# Recognition of a hemerythrin-like protein by a nanobody

The target is a hemerythrin-like domain-containing protein from Hyphomicrobiales, and the chain studied here may represent one domain of it.

Target sequence: MKRAHREKLQLCDALERIADALPSVDRLKCLGTANVLVPLLRNIHRYEETIIFPAYEAAVQGSNASVASIPRLRAEHIEDECFADEVTEILLAIGHGETVENAEAIGFMLRGFFESLRRHIAFEREHVLPLIGIPDPG

The binder is a nanobody of 116 residues, with this starting sequence: EVQLVESGGGLVQAGGSLGLSCSASGLISRYSIEGWYRQAPGKQREFVARITRRGKAYYADTVKGRFTISRDNAKNTVYLQMNSLKPEDTAVYYCSSIDYGRREYWGQGTLVTVSS

This is the structural model for those sequences.
């Protein structure tokens, strides 16, 4: 899980640099980020849903911790994947040379997305991983 | 301010179909994501379907193959076509719009009752 968090944070950093540079663009960086965004997220979400969430649910059953429900966490995965698809389409358009018509709106969208990922990582580190005791391979 | 108004709820027999719509008014972000959630009596609100502005759809496993989400961007309207309805689909259905994870907008809900 620690490696997955590191990869997501690196992706957040890449998106932040793209947002900070607008309206200037690095087309190769946009294309590169677009190509890895959804596959990375889907792979991490699959691991969480198959390994982490079942262990978390079992641990909560024996605990009085105040925690988010599994259905809510699954819904958040779908929301993040939806936003990742929109981010990917915008980055592909920029990388293929389309004009950035509203740099402020695109920047706002990118920041909302990568800030949401950072919050989810913080939640998992503070509230999920401690309860399940799963080793965190680097 | 964004306002969402659901319509199309009602009573339907098991095996039947029902179409919901959600009209959005106010300033809608071109990058927002819209969707449907439902809440049955005594249960937590659960995800049903979500659609991006480009038309890519996502579904809960419990509704895949039976429900179809679609949208008309010119009308700022999102639709949920529900087929092969079951009594367990009985719930208040809520439309949602999420603006890049910062603000969530919700409709007041529309009741769908599926009788056996």
């Amino acid at each position: 899980m620690k490696r997955a968090h590191r990869e997501k944070l690196q992706l957040c950093d890449a998106l932040e640099r793209i947002a900070d540079a607008l309206p200037s663009v690095d087309r190769l960086k946009c294309l590169g980020t677009a190509n890895v965004l959804v596959p990375l997220l889907r792979n991490i979400h699959r691991y969480e849903e198959t390994i982490i969430f079942p262990a978390y649910e079992a641990a909560v059953q024996g605990s009085n911790a105040s925690v988010a429900s599994i259905p809510r966490l699954r819904a958040e995965h779908i929301e993040d994947e939806c936003f990742a698809d929109e981010v990917t389409e915008i980055l592909l358009a920029i990388g293929h040379g389309e004009t950035v018509e509203n740099a402020e709106a695109i920047g706002f969208m990118l920041r909302g997305f990568f800030e949401s990922l950072r919050r989810h990582i913080a939640f998992e580190r503070e509230h999920v991983l401690p309860l399940i005791g799963i080793p965190d391979p680097g | 301010e964004v306002q969402l108004v659901e319509s199309g709820g009602g009573l339907v027999q098991a095996g039947g179909s029902l179409g919901l719509s959600c009209s959005a008014s106010g300033l809608i972000s071109r990058y927002s994501i819209e969707g449907w959630y439902r809440q049955a009596p005594g249960k937590q609100r659960e995800f049903v379907a979500r659609i991006t502005r480009r038309g890519k759809a996502y579904y809960a496993d419990t509704v895949k193959g039976r429900f179809t989400i679609s949208r008309d961007n010119a009308k700022n309207t999102v639709y949920l076509q529900m087929n092969s309805l079951k009594p367990e689909d009985t719930a208040v259905y809520y439309c949602s719009s999420i603006d890049y994870g910062r603000r969530e907008y919700w409709g007041q809900g529309t009741l769908v009752t599926v009788s056996s």

The site is almost entirely helical. It combines acidic target residues, including E76, E79, D85, E86 and E89, with nonpolar ones such as I78, C82, F83, F108 and M109. The nanobody meets it with all three complementarity-determining regions (CDRs) and part of its framework.

Binding has not been measured, and all structures and outcomes described here are computed predictions. Each mutant is compared with the reference, meaning the best design so far. Residues are numbered sequentially along each chain, without an antibody numbering scheme.

## 1. Y58E

Y58E in the binder is expected to lower affinity for the target sharply. In the reference, this CDR2 tyrosine lies against target I78, E81 and C82 and hydrogen-bonds to D85. The mutant cannot be placed reliably on the target. Glutamate probably fares poorly because it removes the ring and brings a negative charge close to acidic side chains. The starting design remains the reference.

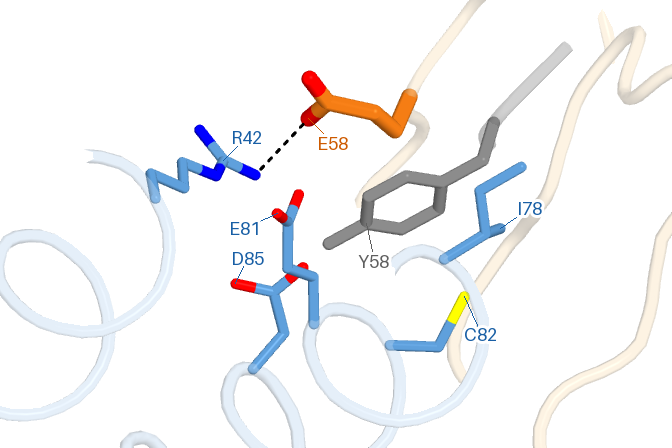
Binder Y58E, with the old side chain in gray, the new one in orange, and target R42, I78, E81, C82 and D85 in blue. These views use one predicted model apiece and draw its polar contacts as dashes; the text counts only contacts that most of the models share.

## 2. R50H

In this binder, R50H reduces predicted binding. The CDR2 arginine rests against target E79 and C82, whereas the histidine mutant has no dependable binding geometry. A short, polar ring may be a poor substitute for the aliphatic stretch of arginine at this spot. The substitution is dropped.

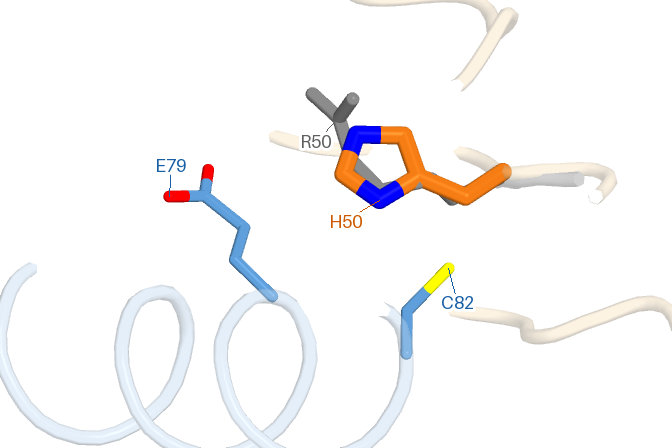
Binder R50H beside target E79 and C82.

## 3. Y31V and T52V

Against the reference, the mutant with Y31V and T52V is predicted to be weaker. Binder Y31, in CDR1, ordinarily touches target I90 and A105, while binder T52, in CDR2, contacts target C82 and hydrogen-bonds to E86. The valines remove an aromatic ring at one position and a hydroxyl at the other, and no trustworthy complex emerges. Either could be responsible, and neither is kept.

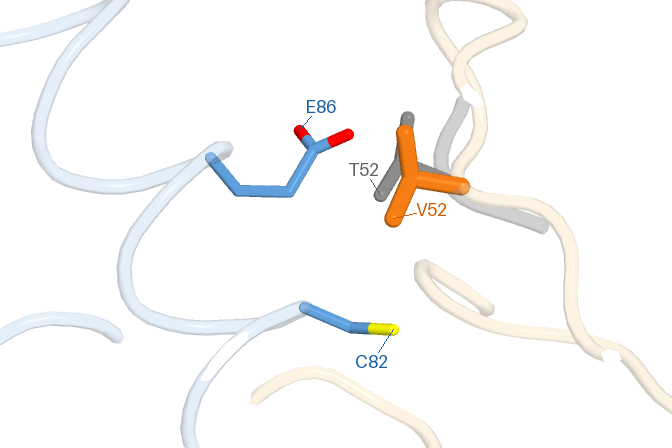
Binder T52V with target C82 and E86.

## 4. Y31M and R54Y

With Y31M and R54Y, the binder is predicted to hold the target about as firmly as before. Methionine gives up the contacts with target I90 and A105. In CDR2, tyrosine replaces a salt bridge to target E89 with packing against E86 and E89.

Elsewhere, binder T52 loses its hydrogen bond, while binder R30 and R102 reach target F108 and G112, respectively. Gains and losses may cancel, and the reference is unchanged.

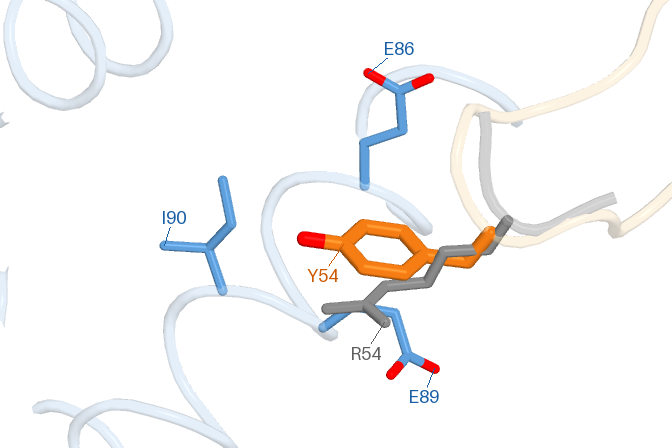
Binder R54Y near target E86, E89 and I90.

## 5. I33A

Following I33A, the binder is expected to bind more tightly. The CDR1 isoleucine sits against target C82 and F83, while alanine makes no persistent contact. The nanobody shifts, bringing its F47 against target E79 and its Y100 against target E86. Binder T52 loses its contact with target C82 and its hydrogen bond to E86, and binder I98 leaves target E79.

A plausible reading is that the smaller side chain lets the surrounding surface settle more favorably. This mutant becomes the reference.

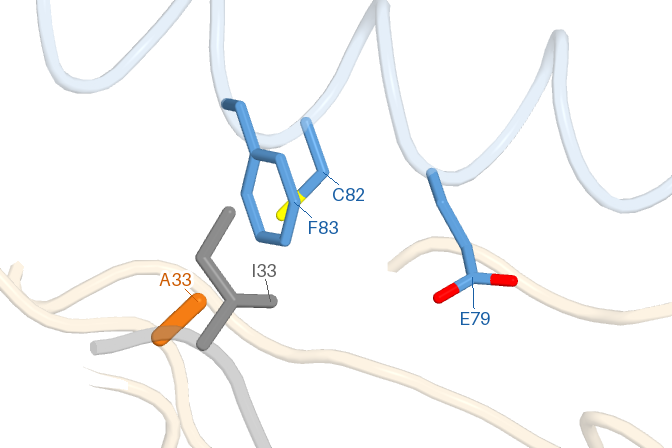
Binder I33A opposite target E79, C82 and F83.

## 6. R30K and I98L

When R30K and I98L are made together, predicted recognition of the target improves. In CDR1, arginine only grazes target E86, I90 and E98, whereas lysine forms a salt bridge with target E101. At binder position 98, in CDR3, neither side chain has a lasting contact in this pose. Binder R54 also gains a backbone hydrogen bond with target E89, and binder Y58 packs against target D85.

The salt bridge is an attractive explanation, but this mutant cannot separate the substitutions. Both pass into the new reference.

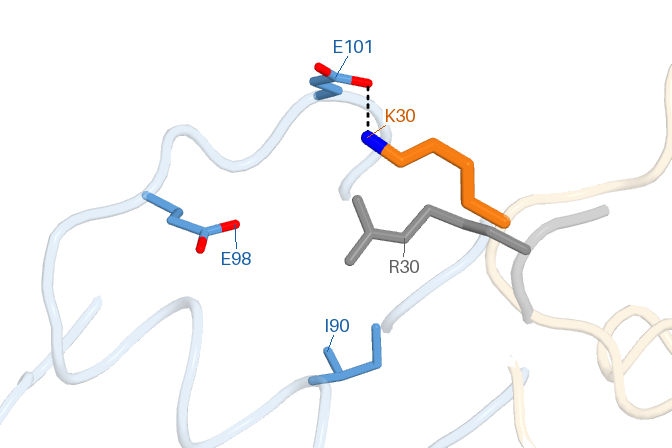
Binder R30K with target I90, E98 and E101.

## 7. Y58M

Y58M in the binder is expected to lower affinity greatly. The reference tyrosine now hydrogen-bonds to target R42 and D85 and packs against I78, E81, C82 and D85. Methionine merely brushes R42 and D85. Although binder T52 gains a contact with target E89, binder Y31, Y37 and Q44 lose interactions.

Taken with Y58E, this suggests that the site favors a broad ring carrying a hydroxyl, which neither replacement supplies. Tyrosine stays.

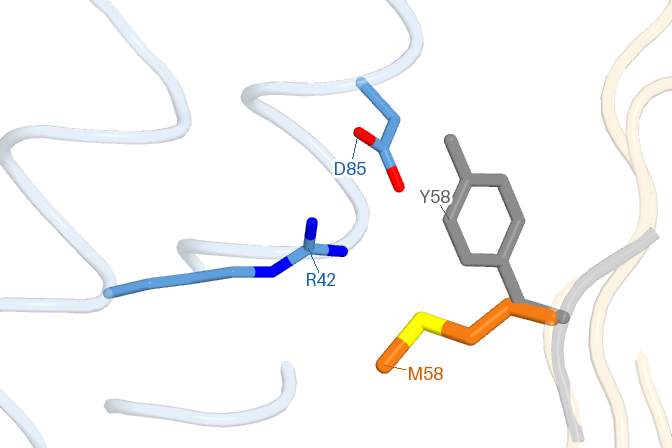
Binder Y58M near target R42 and D85, with the old binder superimposed on the new pose.

## 8. R53N

In this binder, R53N leaves predicted binding essentially unaltered. The CDR2 arginine engages target E86 through packing and a backbone hydrogen bond, while asparagine makes only glancing contact with target E89. The contacts do not explain why this loss is tolerated. The reference keeps arginine.

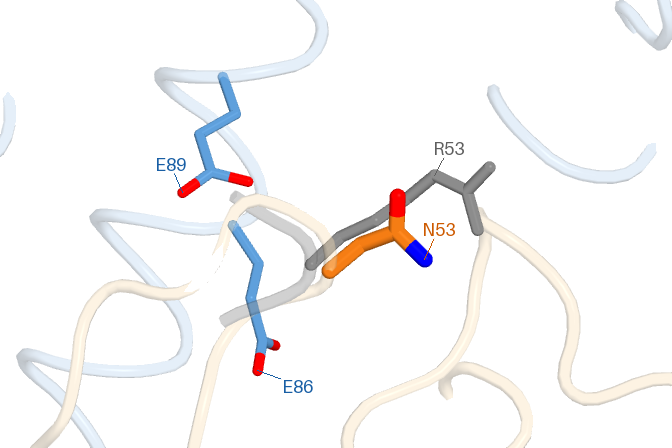
Binder R53N beside target E86 and E89.

## 9. R50I

Compared with the reference, R50I gives stronger predicted binding. By this stage the arginine only skims target E79 and C82, and isoleucine establishes packing against C82. The pose shifts again: binder R54 forms a salt bridge with target E86, and binder L98 meets target E79. Binder K30 loses its salt bridge to target E101, and binder Y31 parts from target N102 and I106.

Since histidine fares poorly here, albeit in the starting background, the benefit probably reflects aliphatic packing more than simple removal of arginine. R50I joins the reference.

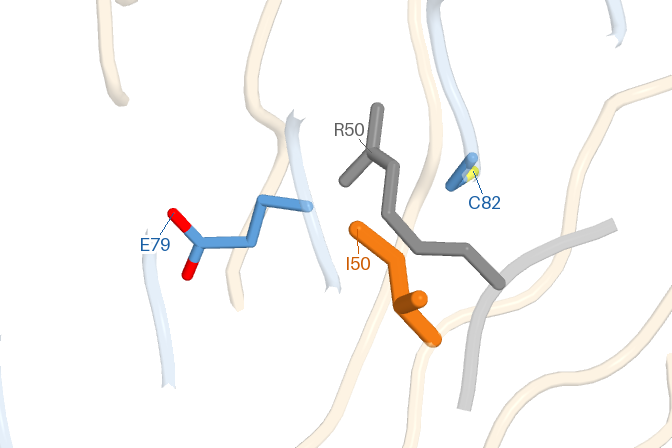
Binder R50I facing target E79 and C82.

## 10. Y100D

With Y100D, the binder is predicted to hold the target less firmly. The CDR3 tyrosine spans target F83, E86, V87 and M109, whereas aspartate contacts F108 and M109. Binder R102 also loses its hold on target E76 and trades the nearby positive charge of target R72 for that of R119. Placing a small carboxylate on a largely nonpolar patch bordered by glutamate is the likely cost. The substitution is not retained.

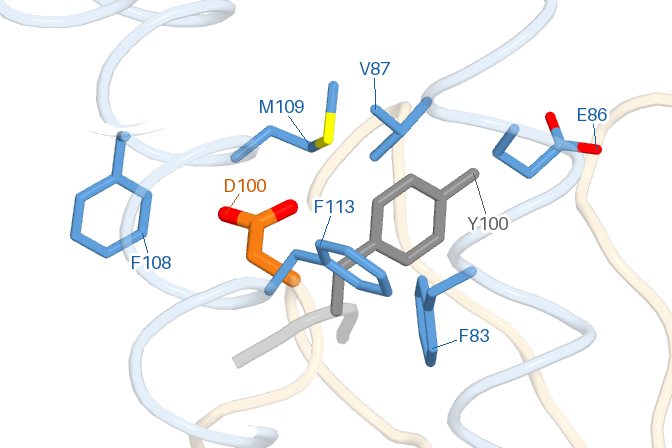
Binder Y100D among target F83, E86, V87, F108, M109 and F113.

## 11. L98I

Following L98I, which restores the starting residue, the binder is expected to bind less tightly. Leucine now touches target E79 and F83, but isoleucine reaches only F83. Binder Y100 also loses target V87, and binder R102 loses its hydrogen bond to the backbone of target E76.

Because these side chains are isomers, the difference points to shape: branching farther from the backbone seems to fit better in this pose. Leucine is kept.

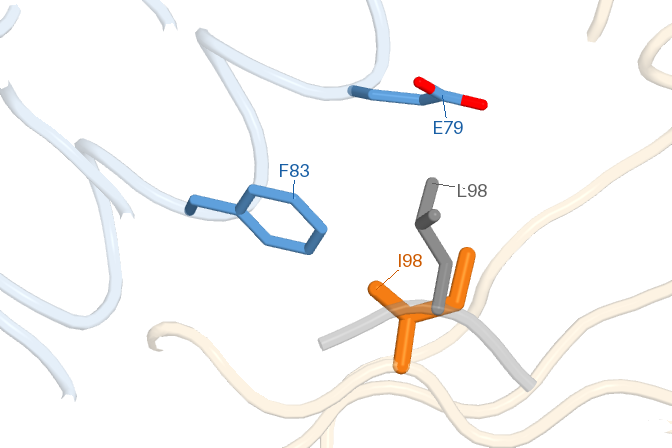
Binder L98I against target E79 and F83.

## 12. S29D and L98I

Should S29D and L98I be made together, recognition is predicted to deteriorate. Neither serine nor aspartate at binder position 29, in CDR1, engages the target consistently. Isoleucine again keeps target F83 and loses E79, and binder R102 also loses its packing on E79. L98I alone could account for the decline, and S29D does not rescue it. The reference stands.

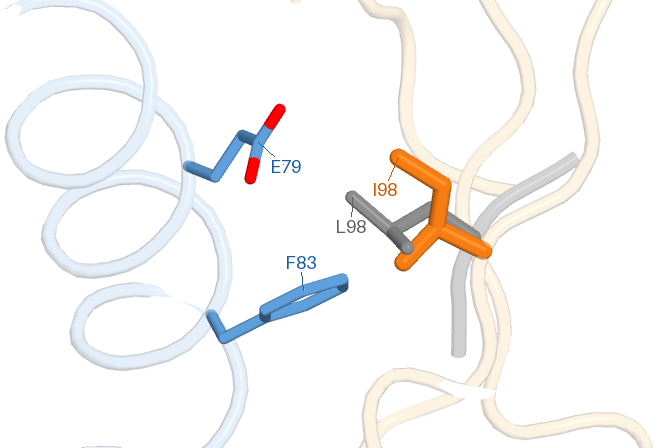
Binder L98I in the double mutant, with target E79 and F83.

## 13. A33D and G101H

A33D and G101H in the binder are expected to lower affinity severely. The alanine lies at the edge of contact with target C82 and F83, as does the CDR3 glycine with target G112, F113 and R119. The mutant yields no reliable pose. Aspartate may bury a charge against nonpolar surface, and histidine may crowd the helix or distort the loop, but their effects cannot be separated. Both are discarded.

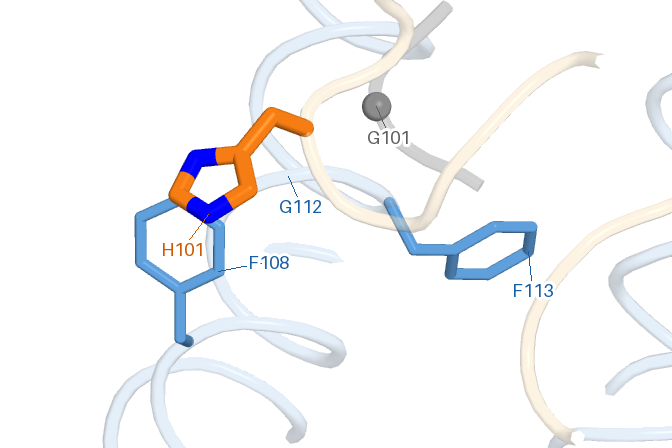
Binder G101H near target F108, G112 and F113, with the mutant superimposed on the earlier design's pose.

## 14. T52Y

In this binder, T52Y greatly reduces predicted binding. Threonine fits against target E86, while the tyrosine mutant has no well-defined placement. The ring is probably too large for the space beside the helix. The earlier valine mutant is also compatible with a preference for a small polar residue, although it carries another substitution. Threonine remains.

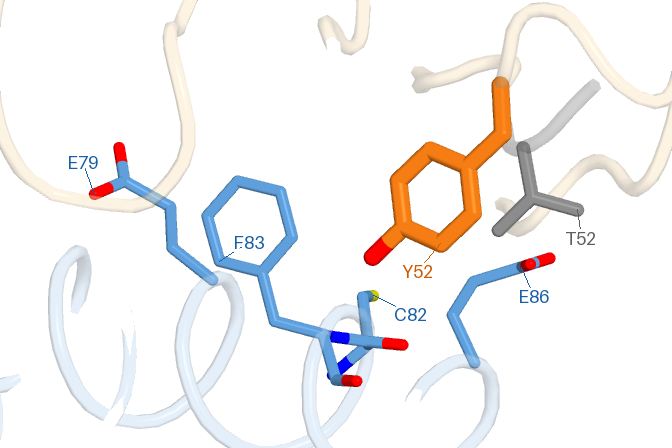
Binder T52Y with target E79, C82, F83 and E86.

## 15. Y100F

Relative to the reference, Y100F gives weaker predicted binding. Phenylalanine preserves the packing against target F83, E86, V87 and M109, so the local contacts do not explain the result. The losses appear at binder R102, which gives up its salt bridge and packing with target E79 and its hydrogen bond to the E76 backbone. The tyrosine hydroxyl may help position CDR3 indirectly. The substitution is not adopted.

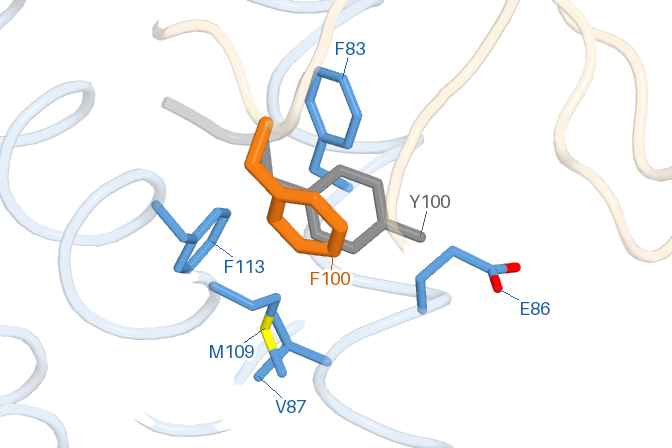
Binder Y100F among target F83, E86, V87, M109 and F113.

## The resulting design

The best design is mutant 9, which carries R30K, I33A, R50I and I98L. It is predicted to bind far better than the starting nanobody, and its interface is modelled with confidence.

Final sequence: EVQLVESGGGLVQAGGSLGLSCSASGLISKYSAEGWYRQAPGKQREFVAIITRRGKAYYADTVKGRFTISRDNAKNTVYLQMNSLKPEDTAVYYCSSLDYGRREYWGQGTLVTVSS

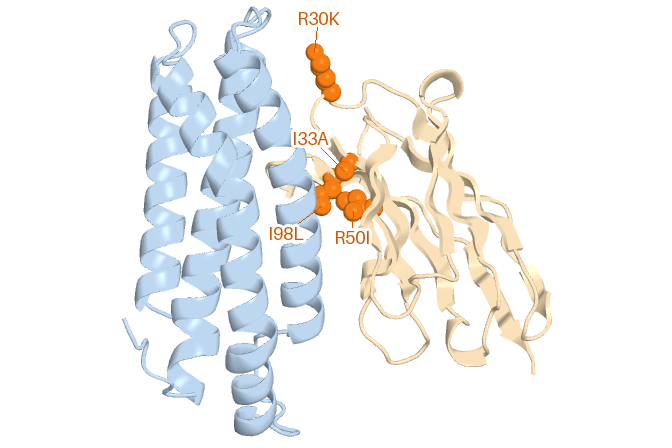
The whole final complex, with the target in pale blue, the binder in pale orange and the side chains that differ from the start as orange spheres.

## What the target asks of a binder

The predictions favor tyrosine at binder positions 58 and 100. Y58 combines packing on target C82 with a hydrogen bond to D85, and Y100 covers the target patch around F83, V87 and M109. Between them, the preferred binder residues are nonpolar and closely sized: isoleucine at 50 against target C82, leucine at 98 against target E79 and F83, and a small alanine at 33. Threonine is favored at binder position 52, and glycine is the cautious choice at 101.

Around this center, basic side chains complement the target's acids. In the final model, binder R54 pairs with target E86, binder K56 with target D85, and binder R102 with target E79 and D80, although no mutant isolates these pairings. Binder position 53 appears more tolerant.

The predictions argue against acidic residues at the central contacts, replacement of either anchoring tyrosine, histidine at binder position 50, a bulky ring at 52 and isoleucine at 98. Although the site is acidic, they favor nonpolar fit at its middle, with positive charge placed around the edge.